Nanobody design against glutamyl-tRNA amidotransferase

The target is glutamyl-tRNA amidotransferase from Chloroflexota, possibly a single domain of it: MLAKDEPRKAALRMLTAAIKNADIEAGSELTEGDLLVVVQRQVKQRRESIEEFRKGGRDDLAEREEAELEAFAGYLPKEADRGEISEAAHLTIKETGASGPRDIGKVMPLLIKQFQGRADGRVISEIVRELLG

The starting nanobody, numbered sequentially like the target, is: QVQLVESGGGLVRTGGSLRLSCAASGSGVSILETKWYRQAPGLQREWIATIEYDGTATYASSVEGRFTGSRENEETVYLYLNNLEPEDTAVYYCEVFLLNDAETYWGQGTQVTVSS

Predicted complex (target, then binder):
């Protein structure tokens, strides 16, 4: 009965605690953007831990972290696919006038902001480099 | 050629603080992402922090609240180590991902030793 819901309950409890701590640290009410940052930080922490556990041969702990990560999924925007990123990169390259690999710094900050929470910056960089190169 | 220089390690007493620096040098280099790791003798290398392009930092639970990462500029990232404990004794490594060539670079490590 409890086994299927335990990772979800644990994730929600941890998210609630993280939001509460962020609220205390801010000294005021959190905005929607602040809450998204809290959730994104929790997701990143889980992903880093999963990588470390896999390297250490502790797949049992990695699977536990993955279950908690999945429970956070409903609180995040859907990840952008590569097509969506490529389309946005094309437009941003045109708007900034970027014309080669040396101009990647003109493009990347805009795309990172546009896809905050929905795309890995390394994936965005790969796509932009392909288009500029 | 890109050169990655780590610095800021040393010997410090319990409760002390250090600032580690990870700097990429070369013409027009820009760091996309920095990850900090540490490795104590006989233990596995441990991820401790990631600093994003926009300066957002994420920490392992073992250091959260005590360590602070910040992006100084396009080529330099700091990791502030506060309230250090003997358990923080380790070689600290930075891994940077550069926008310029989309490649990953590692420092050689800097020793942090925390005495009782």
């Amino acid at each position: 009965m409890l086994a299927k819901d335990e990772p979800r309950k644990a994730a929600l409890r941890m998210l609630t605690a993280a939001i509460k701590n962020a609220d205390i640290e801010a000294g005021s009410e959190l905005t929607e953007g602040d809450l998204l940052v809290v959730v994104q930080r929790q997701v990143k922490q889980r992903r880093e831990s999963i990588e470390e556990f896999r390297k250490g041969g502790r797949d049992d702990l990695a699977e536990r972290e993955e279950a908690e990560l999945e429970a956070f999924a409903g609180y995040l925007p859907k990840e952008a696919d590569r097509g969506e990123i490529s389309e946005a990169a094309h437009l941003t390259i045109k708007e900034t006038g970027a014309s080669g690999p040396r101009d990647i710094g003109k493009v990347m900050p805009l795309l990172i902001k546009q896809f905050q929470g929905r795309a890995d910056g390394r994936v965005i960089s790969e796509i932009v480099r392909e288009l500029l190169g | 050629q890109v050169q990655l220089v780590e610095s800021g390690g040393g010997l410090v007493r319990t409760g002390g603080s250090l600032r580690l620096s990870c700097a990429a040098s070369g013409s027009g280099v820009s760091i996309l992402e920095t990850k900090w790791y540490r490795q104590a003798p006989g233990l596995q290398r441990e991820w401790i922090a990631t600093i994003e392009y926009d300066g957002t930092a994420t920490y392992a639970s073992s250091v959260e609240g005590r360590f602070t990462g910040s992006r100084e500029n396009e080529e330099t990232v700091y990791l502030y180590l506060n309230n250090l404990e003997p358990e923080d004794t380790a070689v600290y490594y930075c891994e940077v991902f550069l926008l310029n060539d989309a490649e990953t670079y590692w420092g050689q490590g800097t020793q942090v030793t925390v005495s009782s």

Nothing here is measured in an experiment; all structures and effects on binding are computed predictions.

Trial 1. Would p.Thr56Trp/p.Leu99Trp, in the binder's CDR2 and CDR3 loops, help or hurt the interaction with the target? The starting design cannot be placed reliably, so neither original residue has known partners.

Prediction: Help. Binder Trp56 rests against target Val37 and Arg41, while binder Trp99 covers target Ile104, Gly105, Met108 and Pro109. A broad indole ring plausibly suits that nonpolar helical patch, although this trial alone cannot divide the credit. Both changes enter the template, the best design so far, on which each new trial builds.

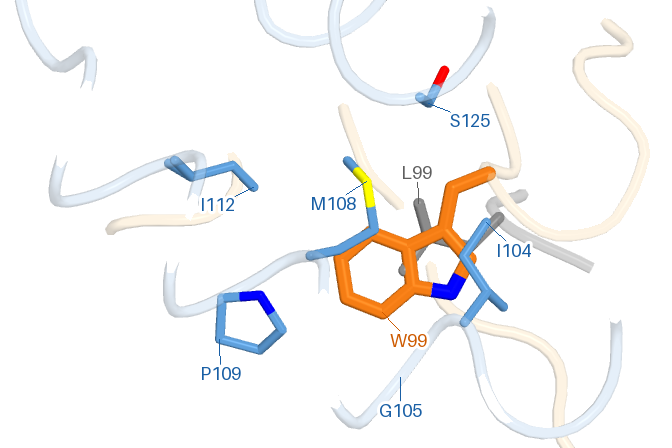
The p.Leu99Trp change beside target Ile104, Gly105, Met108 and Pro109, with the old side chain gray, the new one orange and target residues blue. In every panel, a dashed line is a polar contact in that particular model; the description keeps to bonds found in a majority of the models.

Trial 2. Does p.Asn100Thr/p.Asp101Glu gain or lose affinity compared with the template? Both original CDR3 residues only graze target Arg129.

Prediction: It loses much of its modelled affinity, and the binder no longer has a dependable placement. A branched threonine or longer acid might disturb the loop bearing Trp99, but neither can be blamed individually. The template stays.

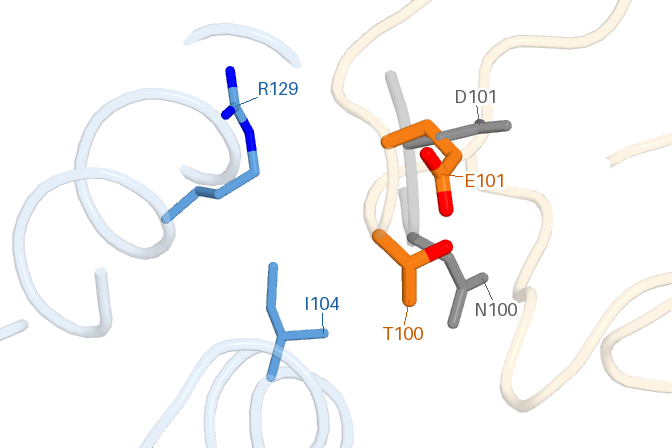
The p.Asn100Thr/p.Asp101Glu changes with target Ile104 and Arg129.

Trial 3. Does p.Trp56Gly leave the binder's affinity intact? This CDR2 tryptophan lies against target Val37 and Arg41.

Prediction: Yes, computed affinity is about the same. Glycine makes no lasting contact, so the ring appears dispensable, which points to binder Trp99 as the main source of the earlier gain. With no improvement, the template keeps Trp56.

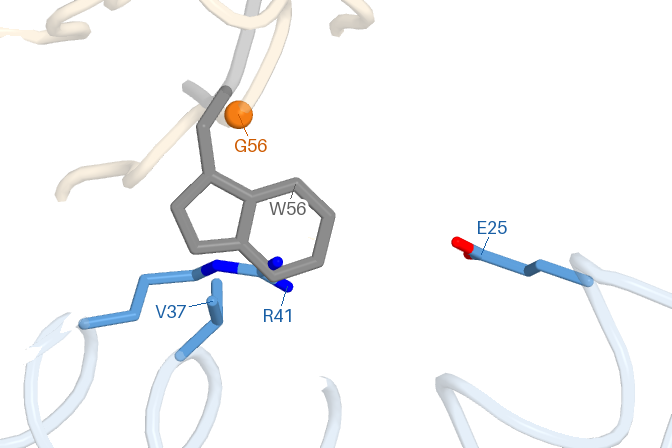
The p.Trp56Gly change near target Glu25, Val37 and Arg41.

Trial 4. Does p.Ile31Tyr hurt or help binding? The isoleucine sits in CDR1 without a consistent target partner.

Prediction: It hurts predicted binding. Tyrosine finds no partner either. Elsewhere, binder Lys35 gains a salt bridge to target Glu52, while the binder's own Glu52 approaches target Glu48. Repulsion between those acids may outweigh the new bridge. Ile31 is retained.

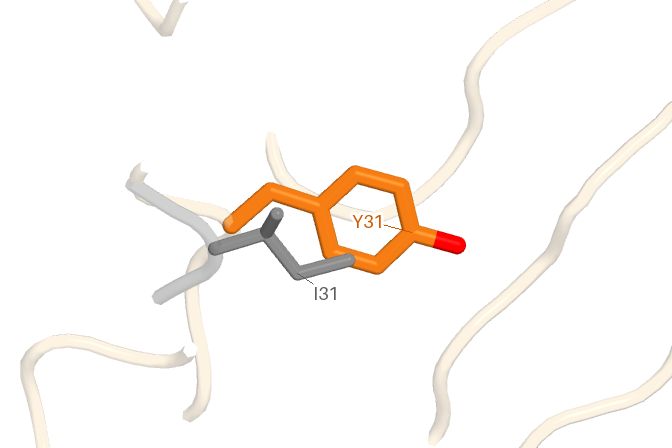
The p.Ile31Tyr change, with no target residue near enough to draw.

Trial 5. Would p.Asn100Ser help or hurt the interaction? The CDR3 asparagine makes only glancing contact with target Arg129.

Prediction: Hurt. Ser100 makes a backbone hydrogen bond with target Arg129, so the contacts do not explain the loss. Asparagine may support the loop's shape better, and it stays in the template.

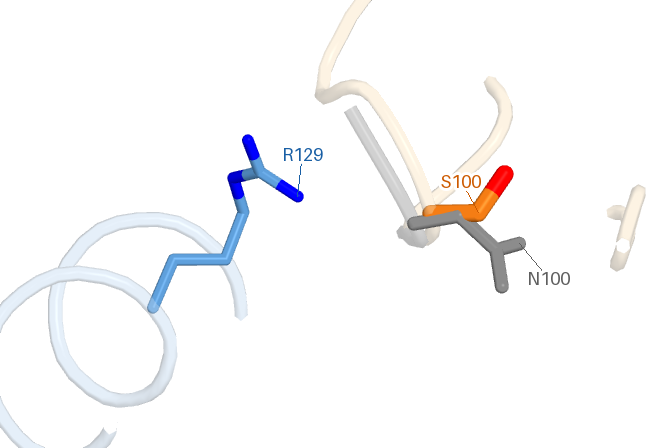
The p.Asn100Ser change beside target Arg129.

Trial 6. Does the p.Phe97Glu variant gain or lose affinity? In the template, this CDR3 phenylalanine presses against target Arg122.

Prediction: It loses predicted affinity heavily, and no convincing bound arrangement remains. An acid might seem a natural partner for arginine, but the site probably needs a nonpolar ring against the arginine's long side chain and flat charged tip. The change is dropped.

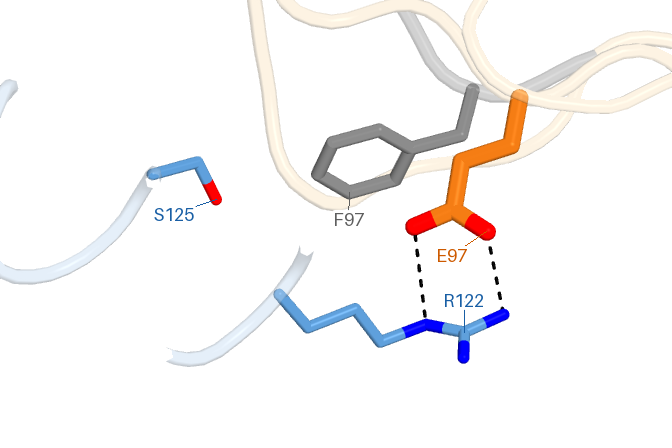
The p.Phe97Glu change with target Arg122 and Ser125.

Trial 7. Does p.Ala102Glu leave affinity intact? The small CDR3 alanine sits against target Arg129.

Prediction: No, expected affinity drops, and the binder's position becomes uncertain. Glutamate may be too bulky here, and nearby target Glu126 could repel it despite any attraction to the arginine. The template is unchanged.

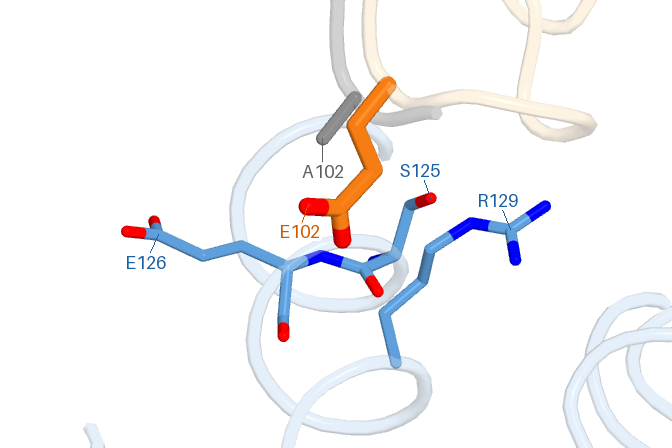
The p.Ala102Glu change near target Ser125, Glu126 and Arg129.

Trial 8. Does p.Lys35Gln hurt or help binding? This CDR1 lysine forms a salt bridge with target Glu48 but also lies near the positive charge of target Arg122.

Prediction: It hurts modelled binding severely, leaving no well-defined complex. Neutral glutamine removes both the attraction and the repulsion, and the result suggests that the salt bridge matters more. Lys35 stays.

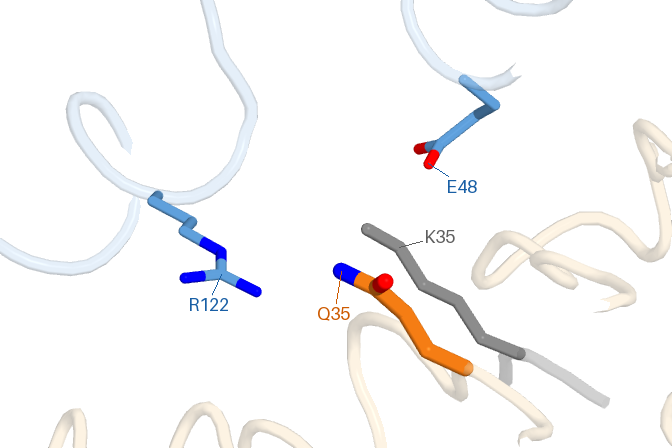
The p.Lys35Gln change with target Glu48 and Arg122.

Trial 9. Would p.Trp56Gly/p.Asp101Asn help or hurt the interaction? In CDR2, Trp56 leans on target Val37 and Arg41; in CDR3, Asp101 brushes target Arg129.

Prediction: Neither, really. The glycine just reaches target Arg41, and the asparagine keeps the faint contact with target Arg129. Since p.Trp56Gly alone is also neutral, the negative charge at binder position 101 seems unnecessary. Neither change is carried forward.

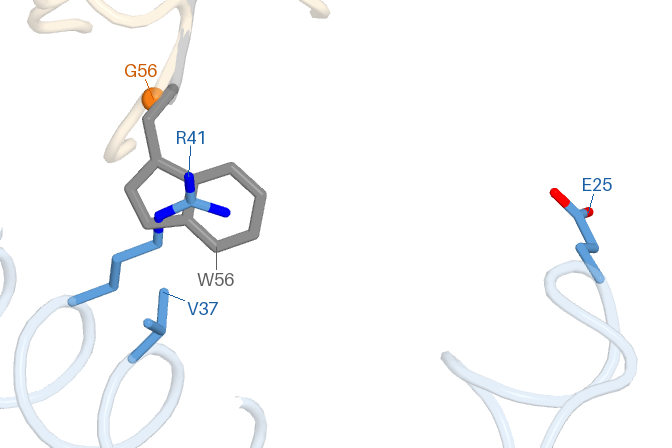
The p.Trp56Gly change from this pair, with target Glu25, Val37 and Arg41.

Trial 10. Does p.Thr58Tyr gain or lose affinity relative to the template? The CDR2 threonine rests on target Gln45.

Prediction: It gains computed affinity. Tyrosine spans target Lys44 and Gln45, and its ring probably covers more of this helix than threonine can. Binder Trp99 adds a backbone hydrogen bond with target Ser125, and binder Ala102 meets target Glu126. Meanwhile, binder Glu33 loses its salt bridge to target Lys44, and binder Tyr53 and Trp56 leave target Pro109 and Val37, respectively, suggesting that the interface resettles. Tyr58 joins the template.

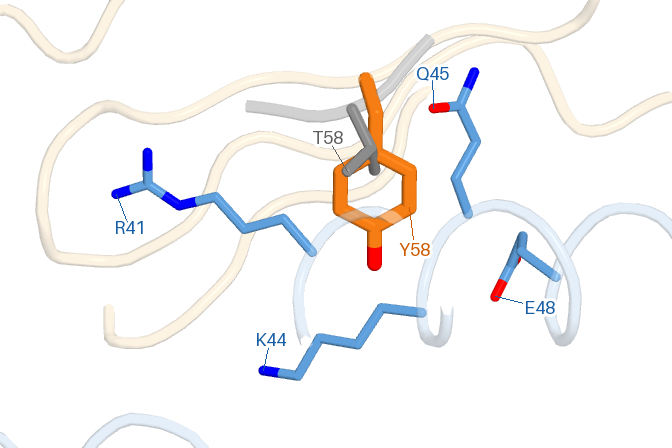
The p.Thr58Tyr change alongside target Arg41, Lys44, Gln45 and Glu48.

Trial 11. Does p.Ala102Gly leave affinity intact? This CDR3 alanine now lies against target Glu126.

Prediction: No, predicted affinity actually increases. Glycine only skims target Arg129, but binder Tyr53 regains target Pro109, and the backbone hydrogen bond of binder Trp99 moves from target Ser125 to Arg129. Together with the glutamate result, this suggests that the loop fits best with minimal bulk or extra flexibility here. Gly102 enters the template.

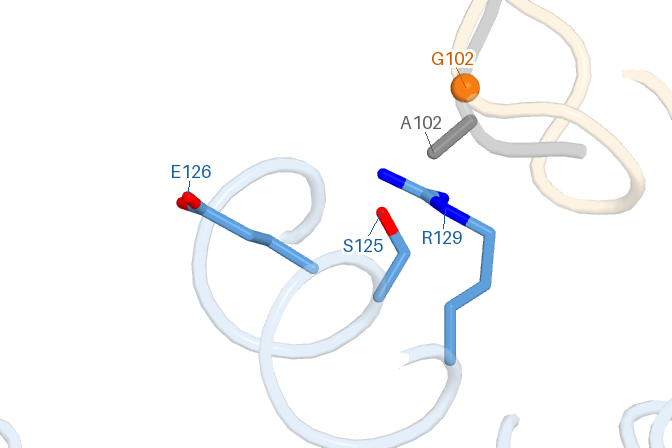
The p.Ala102Gly change near target Ser125, Glu126 and Arg129.

Trial 12. Does p.Phe97His hurt or help binding? The CDR3 phenylalanine still contacts target Arg122.

Prediction: It greatly hurts expected binding, even though histidine touches the same arginine. Its smaller, more polar ring is probably a poorer partner. As with glutamate, losing phenylalanine's nonpolar face appears costly, and Phe97 remains.

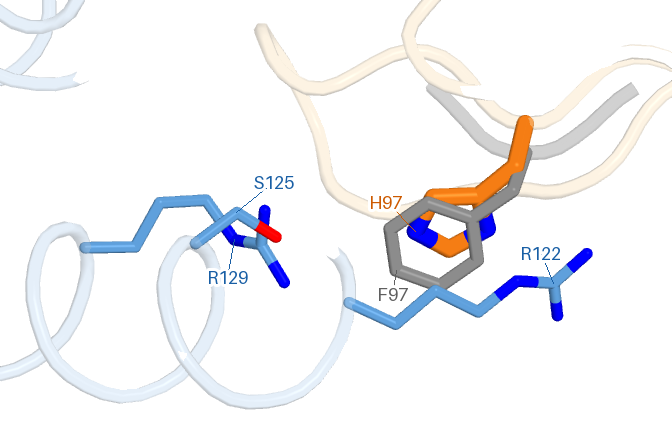
The p.Phe97His change with target Arg122, Ser125 and Arg129.

Trial 13. Would p.Val29Tyr help or hurt the interaction? This CDR1 valine has no persistent contact with the target.

Prediction: Neither, really. Tyrosine also fails to engage the target, so its added bulk presumably lies outside the interface. The template keeps valine.

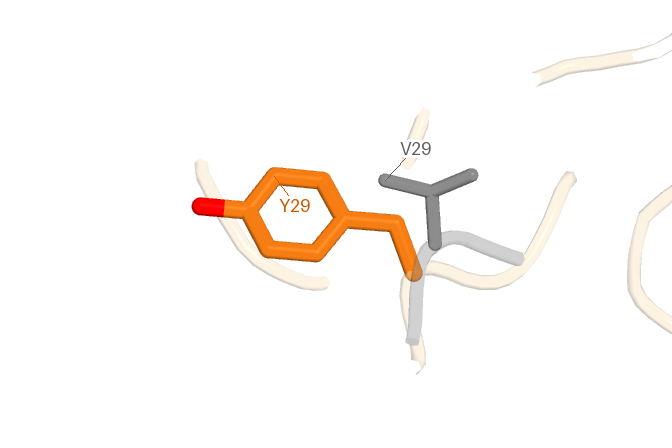
The p.Val29Tyr change, with no target residue close enough to appear.

Trial 14. Does the p.Tyr53Phe variant gain or lose affinity? The CDR2 tyrosine covers target Pro109 and Ile112.

Prediction: Neither; modelled affinity is roughly conserved. Phenylalanine keeps both contacts, and binder Glu64 gains a hydrogen bond to target Gln45. The ring, rather than the hydroxyl, seems to be what these nonpolar partners use. Tyr53 stays in the template.

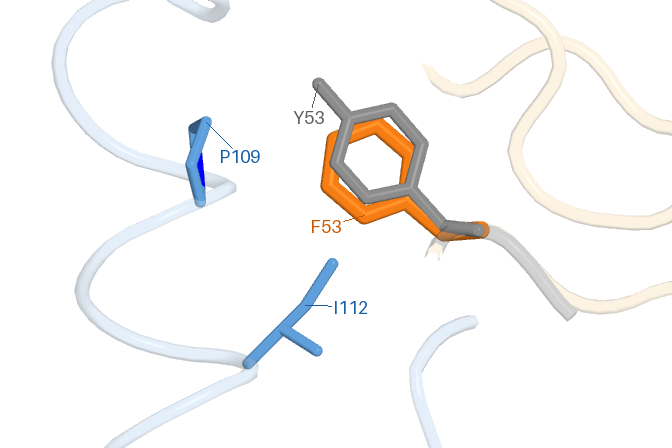
The p.Tyr53Phe change against target Pro109 and Ile112.

Trial 15. Does p.Tyr53Ala/p.Thr104Ala leave affinity intact? Binder Tyr53 lies on target Pro109 and Ile112, while Thr104 in CDR3 lightly touches target Arg122.

Prediction: No, computed affinity drops sharply. Ala53 retains only target Ile112, and Ala104 has no regular partner. Binder Glu33 comes near the like-charged target Asp120, while binder Trp99 gains a backbone hydrogen bond with target Ser125. Lost ring contact and acid repulsion are plausible causes, but neither change is tested alone. Both are discarded.

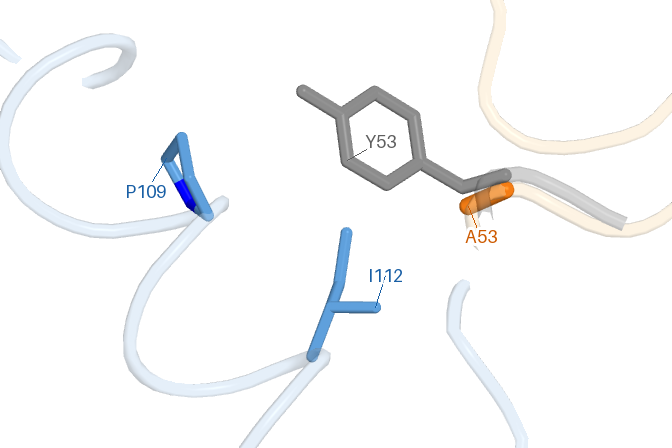
The p.Tyr53Ala change beside target Pro109 and Ile112.

Trial 16. Does p.Trp99Arg hurt or help binding? This CDR3 tryptophan contacts target Ile104, Gly105, Met108, Pro109 and Ile112, and makes a backbone hydrogen bond with target Arg129.

Prediction: It hurts predicted binding badly, and the binder cannot be positioned with confidence. Arginine would bring a charge onto a hydrophobic patch. Since the leucine-bearing start also fares poorly, the site probably favors a broad aromatic surface. Trp99 is kept.

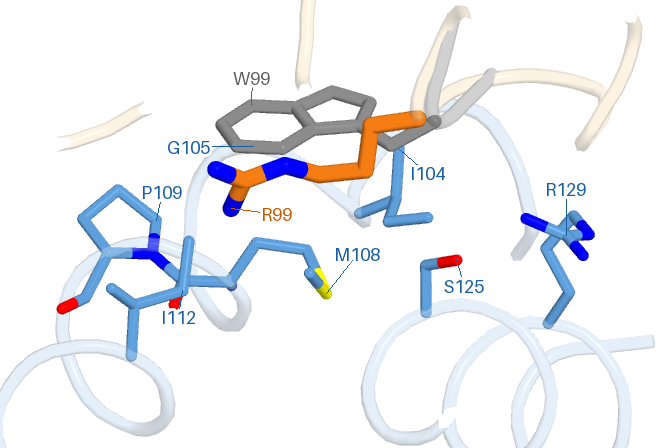
The p.Trp99Arg change laid onto the template's pose, with target Ile104, Gly105, Met108, Pro109, Ile112 and Arg129.

The best design overall carries p.Thr56Trp/p.Thr58Tyr/p.Leu99Trp/p.Ala102Gly. It is predicted to bind far better than the start, with moderate confidence in its interface. Its sequence is: QVQLVESGGGLVRTGGSLRLSCAASGSGVSILETKWYRQAPGLQREWIATIEYDGWAYYASSVEGRFTGSRENEETVYLYLNNLEPEDTAVYYCEVFLWNDGETYWGQGTQVTVSS

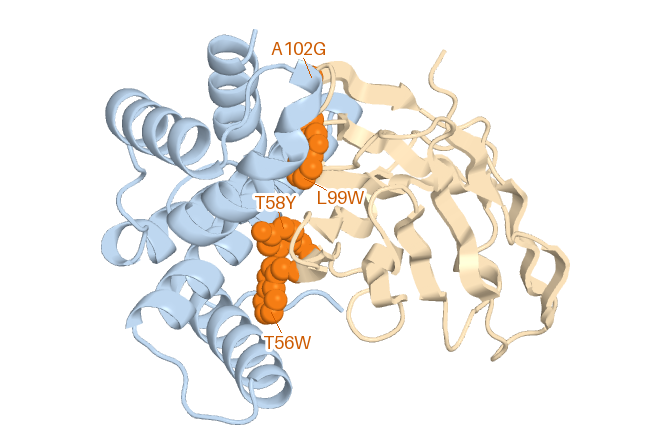
The whole final complex, with the target pale blue, the binder pale orange and side chains that differ from the start as orange spheres.

What does this target want from a binder? The predictions favor aromatic rings laid against its helices. Binder Trp99 covers the hydrophobic patch from target Ile104 to Ile112, with tyrosine or phenylalanine at binder position 53 alongside. Binder Phe97 meets target Arg122, and binder Tyr58 lies along target Arg41, Lys44 and Gln45. In CDR3, asparagine is preferred at 100 and glycine at 102.

The predictions also favor a positive side chain at binder position 35, facing target Glu48. Further modelled contacts, never changed directly, include salt bridges from binder Glu33 and Glu52 to target Arg122 and Lys44, respectively, a hydrogen bond from binder Asp54 to target Gln116, and framework Trp47 resting on target Glu48 and Glu52.

On the binder, the predictions argue against polar or charged replacements at 97 and 99, glutamine at 35, glutamate at 102 and tyrosine at 31, while positions 29 and 56 appear tolerant. A nearby target arginine is not reason enough to add an acid, since the shape of the side chain seems to matter at least as much as its charge.